Researcher: The target is spermidine acetyltransferase from the Terrabacteria group: MSIILREINRDNWKECIKLKPDETQVNFVASNVYSLLESKFEPSFFPLAIYSNETMVGFVMYGLDDDDGSWWVIRLMVDQNHQKNGYGKAAMLEAIEILRNKPGCARVFTSYVPENLVAEKLYLSLGFEKTGKIEDGEIVVCLPLDTKIER

The starting nanobody, numbered sequentially, is: EVQLVESGGGLVQPGGSLRLSCAASGFTFSSSYRIGWVRRAPGKGEELVARISLAGGTTYYADSVKGRFTISADISKNTAYLQMNSLRVEDTAVYYCARLPRHGPSPRGEMIWGQGTLVTVSS

Modelled complex:
């Protein structure tokens, strides 16, 4: 499985905002339109498109919480027509590697609404652990990173 | 109804000062949000001028206003402020207050915008 994370720009943003989760998932993650608008006004948020070959299959955004210096995968979605192909896992692994290379990043955070059992299973399978915190109705999980590896 | 209402705009001479207020209603300031000020000058796009995190009070300022503008929030009054000192003609713009999420995948509709308040810096 090979995916590439690409910046969102003038040439691909319209495609990005057309991506939709399955109808049962629409309340789990903000829309891509909303996330792109947020990133315009949150300079520490970094939106990326998920590509399989030349096909945009999803969206992931990571960011820095400048209050405490923590790094987050803020949003992750795979278009309804591309789900169950491992793209979500592949995108998370790529995002984690980006964050592992940030200076001083010892752990990665993310969160999900309790009803999003698919996300919970994915994050736990990647080694995320529940922190015991719930923020704005979302369960917070954390992935401790090993010592930074020279790559 | 969830709203942000800006006030304090007006006409001021270069070098002068203004204090903008952003009063929230329909929701309470909490650690989940950041409050930002965005401006739109004539013929220009939107610029994030300042932002404050309601969790820890961490601030951001655009280079164009750093040292001259100060953002603050009074959680007990559900109000954010932008103190603008040493105003310049190029600061002329409509100033909008916005509620922004701190992080997390929160559902749609988390970002709230006010109506804007006009600041004119002119001799």
């Amino acid at each position: 499985m090979s995916i590439i994370l690409r910046e969102i720009n003038r040439d691909n943003w319209k495609e990005c905002i057309k991506l939709k989760p399955d109808e049962t998932q629409v309340n789990f993650v903000a829309s891509n339109v909303y996330s792109l608008l947020e990133s315009k006004f949150e300079p520490s948020f970094f939106p990326l498109a998920i590509y399989s070959n030349e096909t945009m299959v999803g969206f992931v955004m990571y960011g820095l919480d400048d209050d405490d210096g923590s790094w987050w995968v803020i949003r992750l979605m795979v278009d309804q027509n591309h789900q169950k192909n491992g793209y979500g896992k592949a995108a998370m692994l790529e995002a984690i590697e980006i964050l592992r290379n940030k200076p001083g990043c010892a752990r990665v955070f993310t969160s999900y609404v309790p009803e999003n059992l698919v996300a919970e299973k994915l994050y736990l399978s990647l080694g995320f652990e529940k922190t015991g915190k719930i923020e704005d109705g979302e369960i917070v999980v954390c992935l401790p990173l090993d010592t930074k590896i020279e790559r | 109804e969830v709203q942000l209402v800006e006030s304090g705009g007006g006409l001021v001479q270069p070098g002068g000062s203004l204090r903008l207020s952003c009063a929230a209603s329909g929701f309470t300031f909490s650690s989940s949000y950041r409050i930002g000020w965005v401006r739109r000058a004539p013929g220009k796009g939107e610029e994030l001028v300042a932002r404050i995190s309601l969790a820890g009070g961490t601030t951001y300022y655009a280079d164009s206003v750093k040292g001259r503008f100060t953002i603050s929030a009074d959680i007990s009054k559900n109000t954010a402020y932008l103190q603008m000192n040493s105003l310049r003609v190029e600061d002329t713009a409509v100033y909008y207050c916005a509620r922004l999420p701190r992080h997390g995948p929160s559902p749609r509709g988390e970002m709230i915008w006010g109506q804007g308040t006009l600041v004119t810096v002119s001799s």

Modeller: All structures and effects on binding here are computed, not measured.

Researcher: What comes of mutating the binder's arginine 34 to lysine and glycine 109 to serine?

Modeller: A predicted gain, making this variant the incumbent. In CDR1, Lys34 keeps only one of arginine's salt bridges, holding target Glu42 but releasing Asp65 and Asp66. In CDR3, Ser109 adds a hydrogen bond to target Asp136. Either mutation could be responsible.

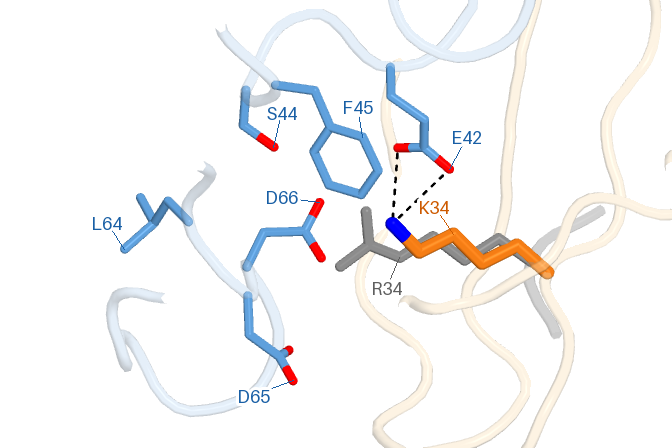
Arginine 34 (gray) to lysine (orange), with target residues in blue, including Glu42, Asp65 and Asp66. Dashes in these pictures mark polar contacts in a single prediction; the description keeps to bonds found in a majority of the models.

Researcher: And serine 53 to lysine with glycine 56 to asparagine, in CDR2?

Modeller: A large predicted loss. Both original residues hydrogen-bond to target Asp67, glycine through its backbone. Longer side chains may fit poorly, but the variant cannot be placed reliably.

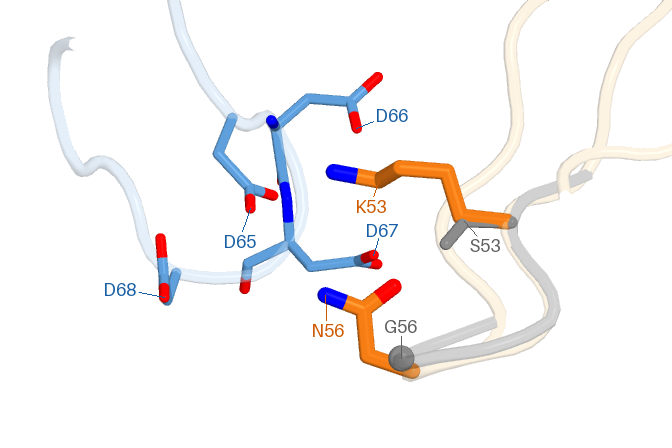
Serine 53 to lysine and glycine 56 to asparagine, overlaid on the incumbent's pose near target Asp66 and Asp67.

Researcher: What about serine 106 to leucine and methionine 111 to lysine, in CDR3?

Modeller: That underperforms in silico. Leu106 loses serine's hydrogen bonds to target Glu138, while Lys111 gives up methionine's packing against target Leu37, Glu38 and Phe41. Each seems mismatched: a greasy residue at a polar site, a charge beside hydrophobic ones.

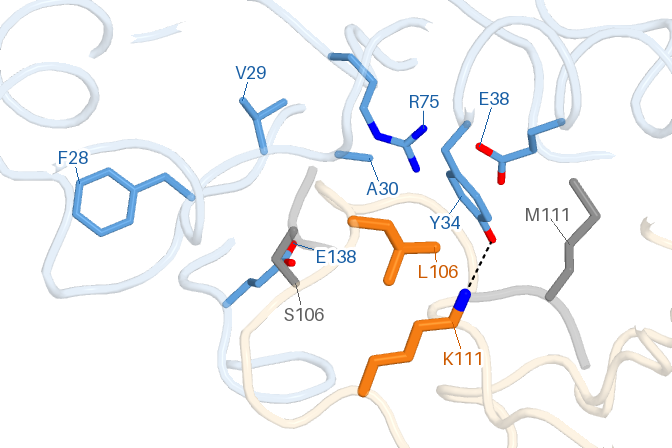
Serine 106 to leucine and methionine 111 to lysine, with target Tyr34, Glu38 and Glu138.

Researcher: Threonine 58 to serine, with methionine 111 to phenylalanine?

Modeller: Predicted binding is essentially unchanged, so the incumbent stays. Ser58 preserves the hydroxyl and the hydrogen bonds to target Asp67. Phe111 rests against target Tyr34 and Phe41, although binder Trp113 loses contact with the latter. Both mutations broadly conserve the chemistry, which may explain the tolerance.

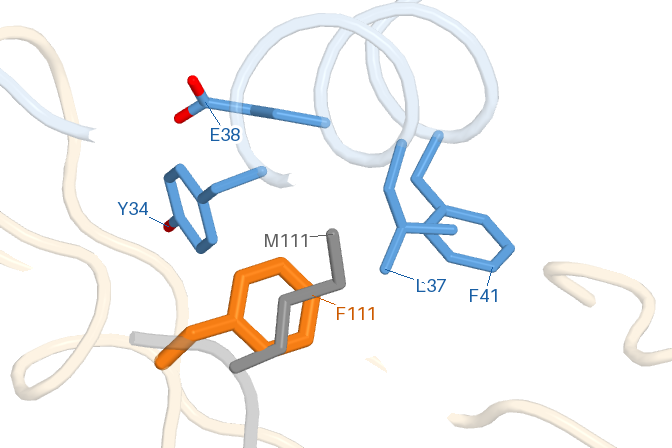
Methionine 111 to phenylalanine, beside target Tyr34, Leu37, Glu38 and Phe41.

Researcher: How do arginine 51 to aspartate and arginine 108 to glycine fare?

Modeller: The variant is predicted to bind far worse, and its pose is uncertain. In the incumbent, CDR2's Arg51 forms salt bridges with target Glu42 and Asp66, whereas CDR3's Arg108 only grazes the target. An aspartate facing those acids would plausibly be repelled, though that mutation isn't isolated.

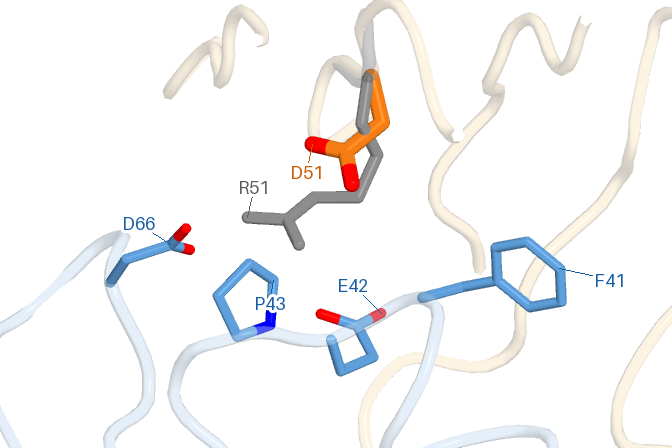
Arginine 51 to aspartate, overlaid on the incumbent's pose near target Glu42 and Asp66.

Researcher: Glycine 56 to threonine, plus proline 105 to serine?

Modeller: About level in silico, and neither is kept. Ser105, in CDR3, replaces proline's packing with hydrogen bonds to target Glu138. Meanwhile, binder positions 56 and 58 lose their hydrogen bonds to target Asp67, against which Thr56 simply leans. These changes may cancel.

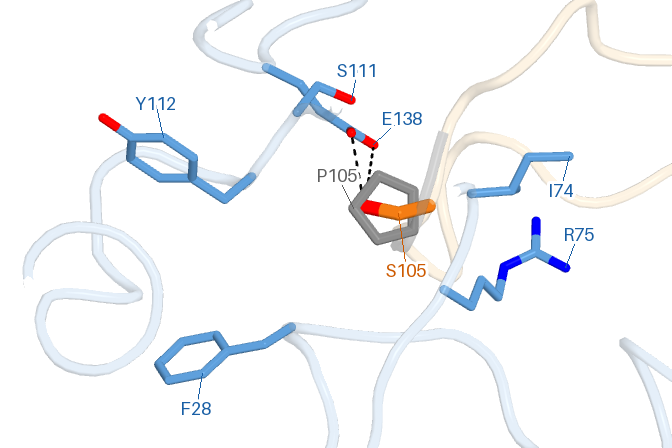
Proline 105 to serine, among target Arg75, Ser111 and Glu138.

Researcher: What happens with glycine 104 to serine and serine 106 to aspartate?

Modeller: A predicted loss, without a dependable structure. The incumbent's Gly104 backbone hydrogen-bonds to target Arg75, and its Ser106 to target Glu138. Aspartate could repel that glutamate, and a side chain at 104 might disturb the loop.

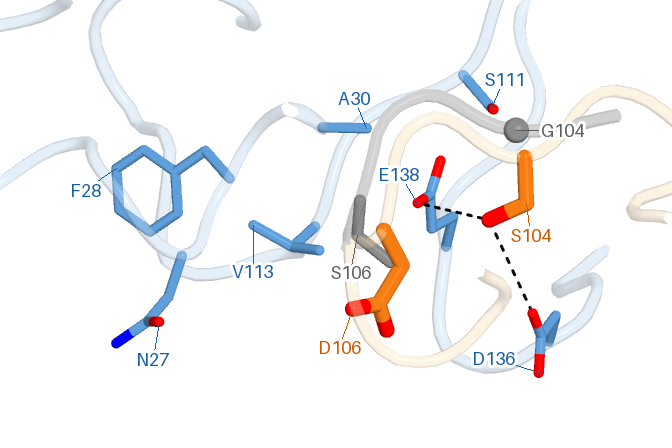
Glycine 104 to serine and serine 106 to aspartate, near target Asp136 and Glu138.

Researcher: And alanine 55 to isoleucine with proline 107 to serine?

Modeller: This variant is predicted to bind worse. CDR2 position 55 merely brushes target Asp67 either way, though the binder's Gly56 and Thr58 lose backbone hydrogen bonds to it. In CDR3, proline's ring nestles against target Asn27, Val29 and Ala30, a fit serine largely forfeits.

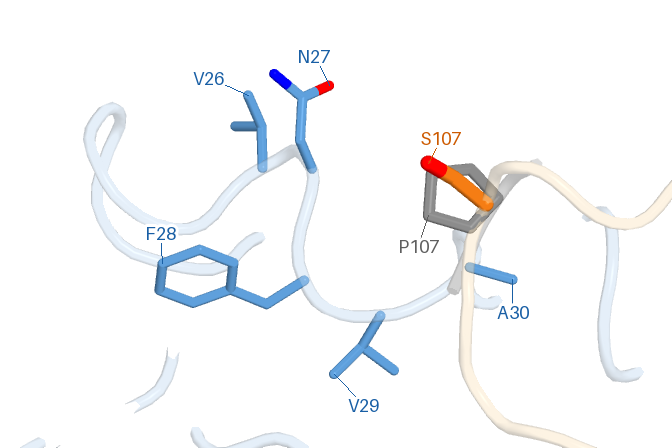
Proline 107 to serine, beside target Asn27, Val29 and Ala30.

Researcher: Lysine 34 back to arginine, with proline 107 to valine?

Modeller: It underperforms in silico. Arg34 recovers its salt bridges to target Asp65 and Asp66, but Val107 only skims the target loop around Asn27. Since serine also loses this packing, proline's shape may matter more than hydrophobicity alone.

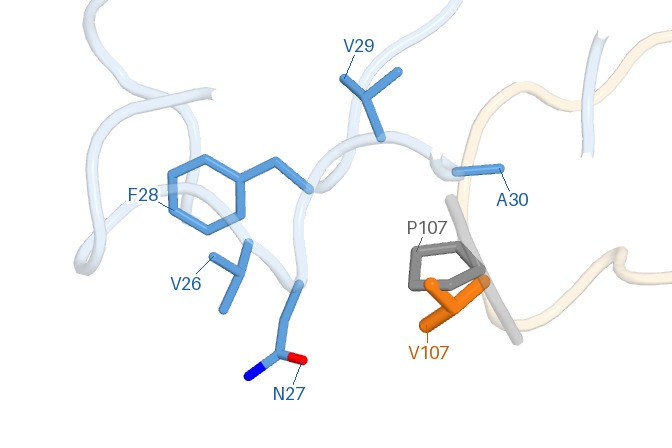
Proline 107 to valine, beside target Val26 through Ala30.

Researcher: What about arginine 102 to tyrosine and glutamate 110 to serine, both in CDR3?

Modeller: The result is a predicted loss. The mutations remove the charge that pairs with target Asp65 and shorten the side chain lying against target Tyr34. Either could matter, but the pose is too uncertain to show replacement contacts.

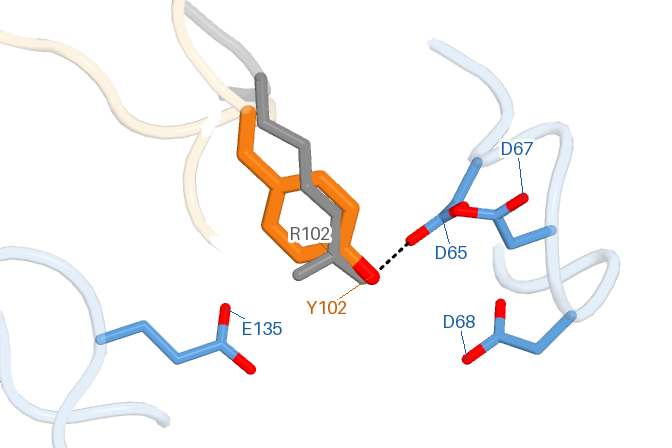
Arginine 102 to tyrosine, near target Asp65, Asp67 and Glu135.

Researcher: Glycine 56 to aspartate, with arginine 102 to lysine?

Modeller: That underperforms heavily in silico and yields no trustworthy pose. Asp56 would put a negative charge beside target Asp67, glycine's hydrogen-bond partner. Lys102 stays positive but might not reproduce arginine's salt bridge to target Asp65.

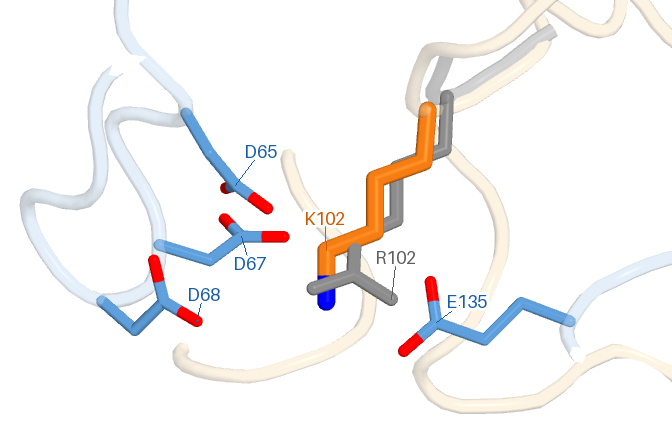
Arginine 102 to lysine, near target Asp65, Asp67 and Glu135.

Researcher: How about proline 101 to alanine and proline 105 to serine?

Modeller: A large predicted gain, and this becomes the incumbent. Ser105 retains the backbone bond to target Ala30 and loses the one to Arg75, while adding hydrogen bonds to target Glu138 and the Ser111 backbone. Target Asp136 gains binder Ser32 and Tyr33 as partners but loses its bond to Ser109. Position 101 makes little contact before or after. Ser105 brings no net gain alongside Thr56, so either that partner masks its benefit or Ala101 contributes, perhaps by letting CDR3 settle differently.

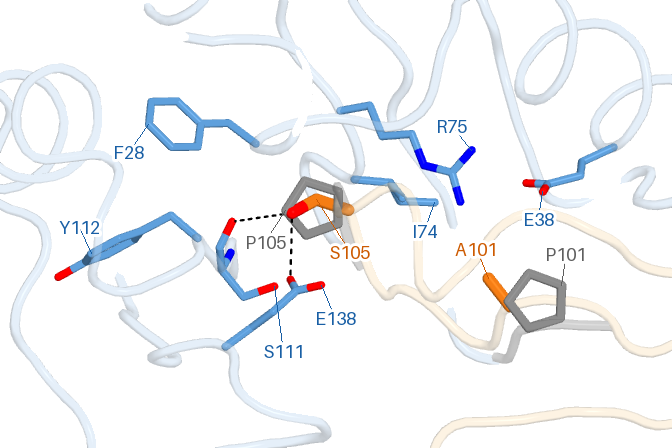
Proline 101 to alanine and proline 105 to serine, with target Arg75, Ser111 and Glu138.

Researcher: From there, arginine 102 to serine and glycine 104 to leucine?

Modeller: Binding is predicted to be far worse. Leu104 keeps the backbone bond to target Arg75 and adds packing against Glu135 and Glu138, but Ser102 loses the salt bridge to target Asp65. Losing that charge, or placing leucine among acids, may be costly.

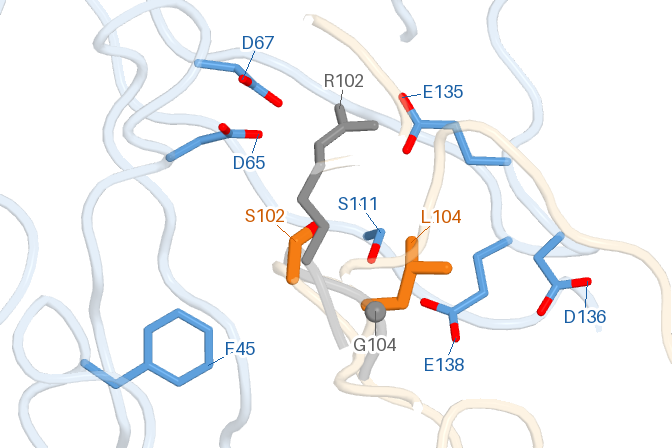
Arginine 102 to serine and glycine 104 to leucine, with target Asp65, Glu135 and Glu138.

Researcher: Serine 106 to threonine, with serine 109 to arginine?

Modeller: A large predicted loss. Arg109 forms salt bridges to target Asp136 and Glu138, which serine now scarcely reaches. Thr106 keeps the backbone bond to target Glu138 but loses the side-chain one. Crowding is possible, but the contacts don't explain so large a drop.

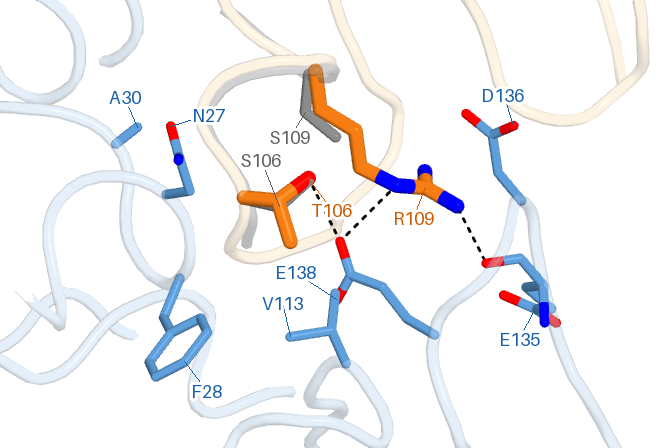
Serine 106 to threonine and serine 109 to arginine, near target Val113, Asp136 and Glu138.

Researcher: And serine 106 to tyrosine with arginine 108 to lysine?

Modeller: The variant underperforms by a wide margin in silico. Tyr106 reaches target Asn27, Phe28 and Val29 but sacrifices serine's side-chain bond to Glu138. Lys108, like arginine, contacts target Asp136, while binder Ser32 and Tyr33 let go of it. The added packing apparently cannot compensate.

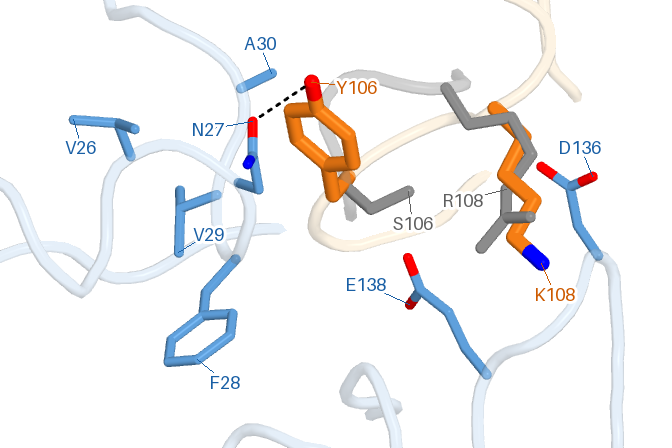
Serine 106 to tyrosine and arginine 108 to lysine, near target Asn27, Asp136 and Glu138.

Researcher: Which variant ranks highest overall?

Modeller: The one combining arginine 34 to lysine, proline 101 to alanine, proline 105 to serine and glycine 109 to serine. It is predicted to bind far better than the start: EVQLVESGGGLVQPGGSLRLSCAASGFTFSSSYKIGWVRRAPGKGEELVARISLAGGTTYYADSVKGRFTISADISKNTAYLQMNSLRVEDTAVYYCARLARHGSSPRSEMIWGQGTLVTVSS

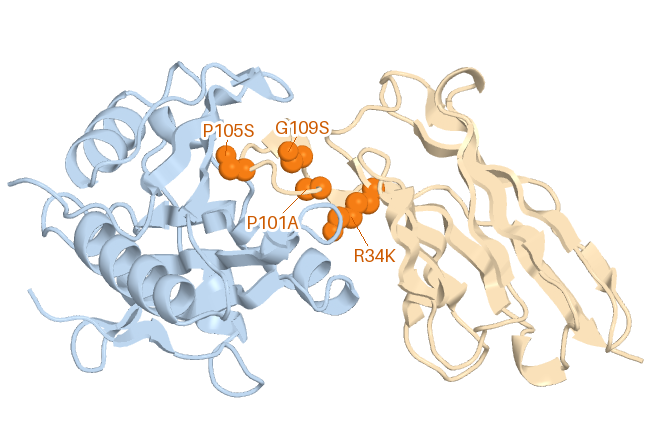
The final complex, with the target pale blue, the binder pale orange and the mutated side chains as orange spheres.

Researcher: What does this target want from a binder?

Modeller: The predictions favor positive side chains at binder positions 34, 51 and 102, facing target Glu42, Asp66 and Asp65. They also favor small hydrogen-bonding residues: the binder's Ser53, Gly56 and threonine or serine at 58 for target Asp67, and its Ser105 and Ser106 for target Glu138, in a loop containing Ala101 and Gly104. Packing comes from binder Pro107 against target Asn27 through Ala30, and from methionine or phenylalanine at 111, with framework Val38, Glu46 and Leu48, around target Phe41.

They disfavor new acids facing the target's acids, anything larger than serine at binder position 106, and replacing the binder's Arg102 or Pro107. Because the mutations come in pairs, these single-position preferences remain inferences.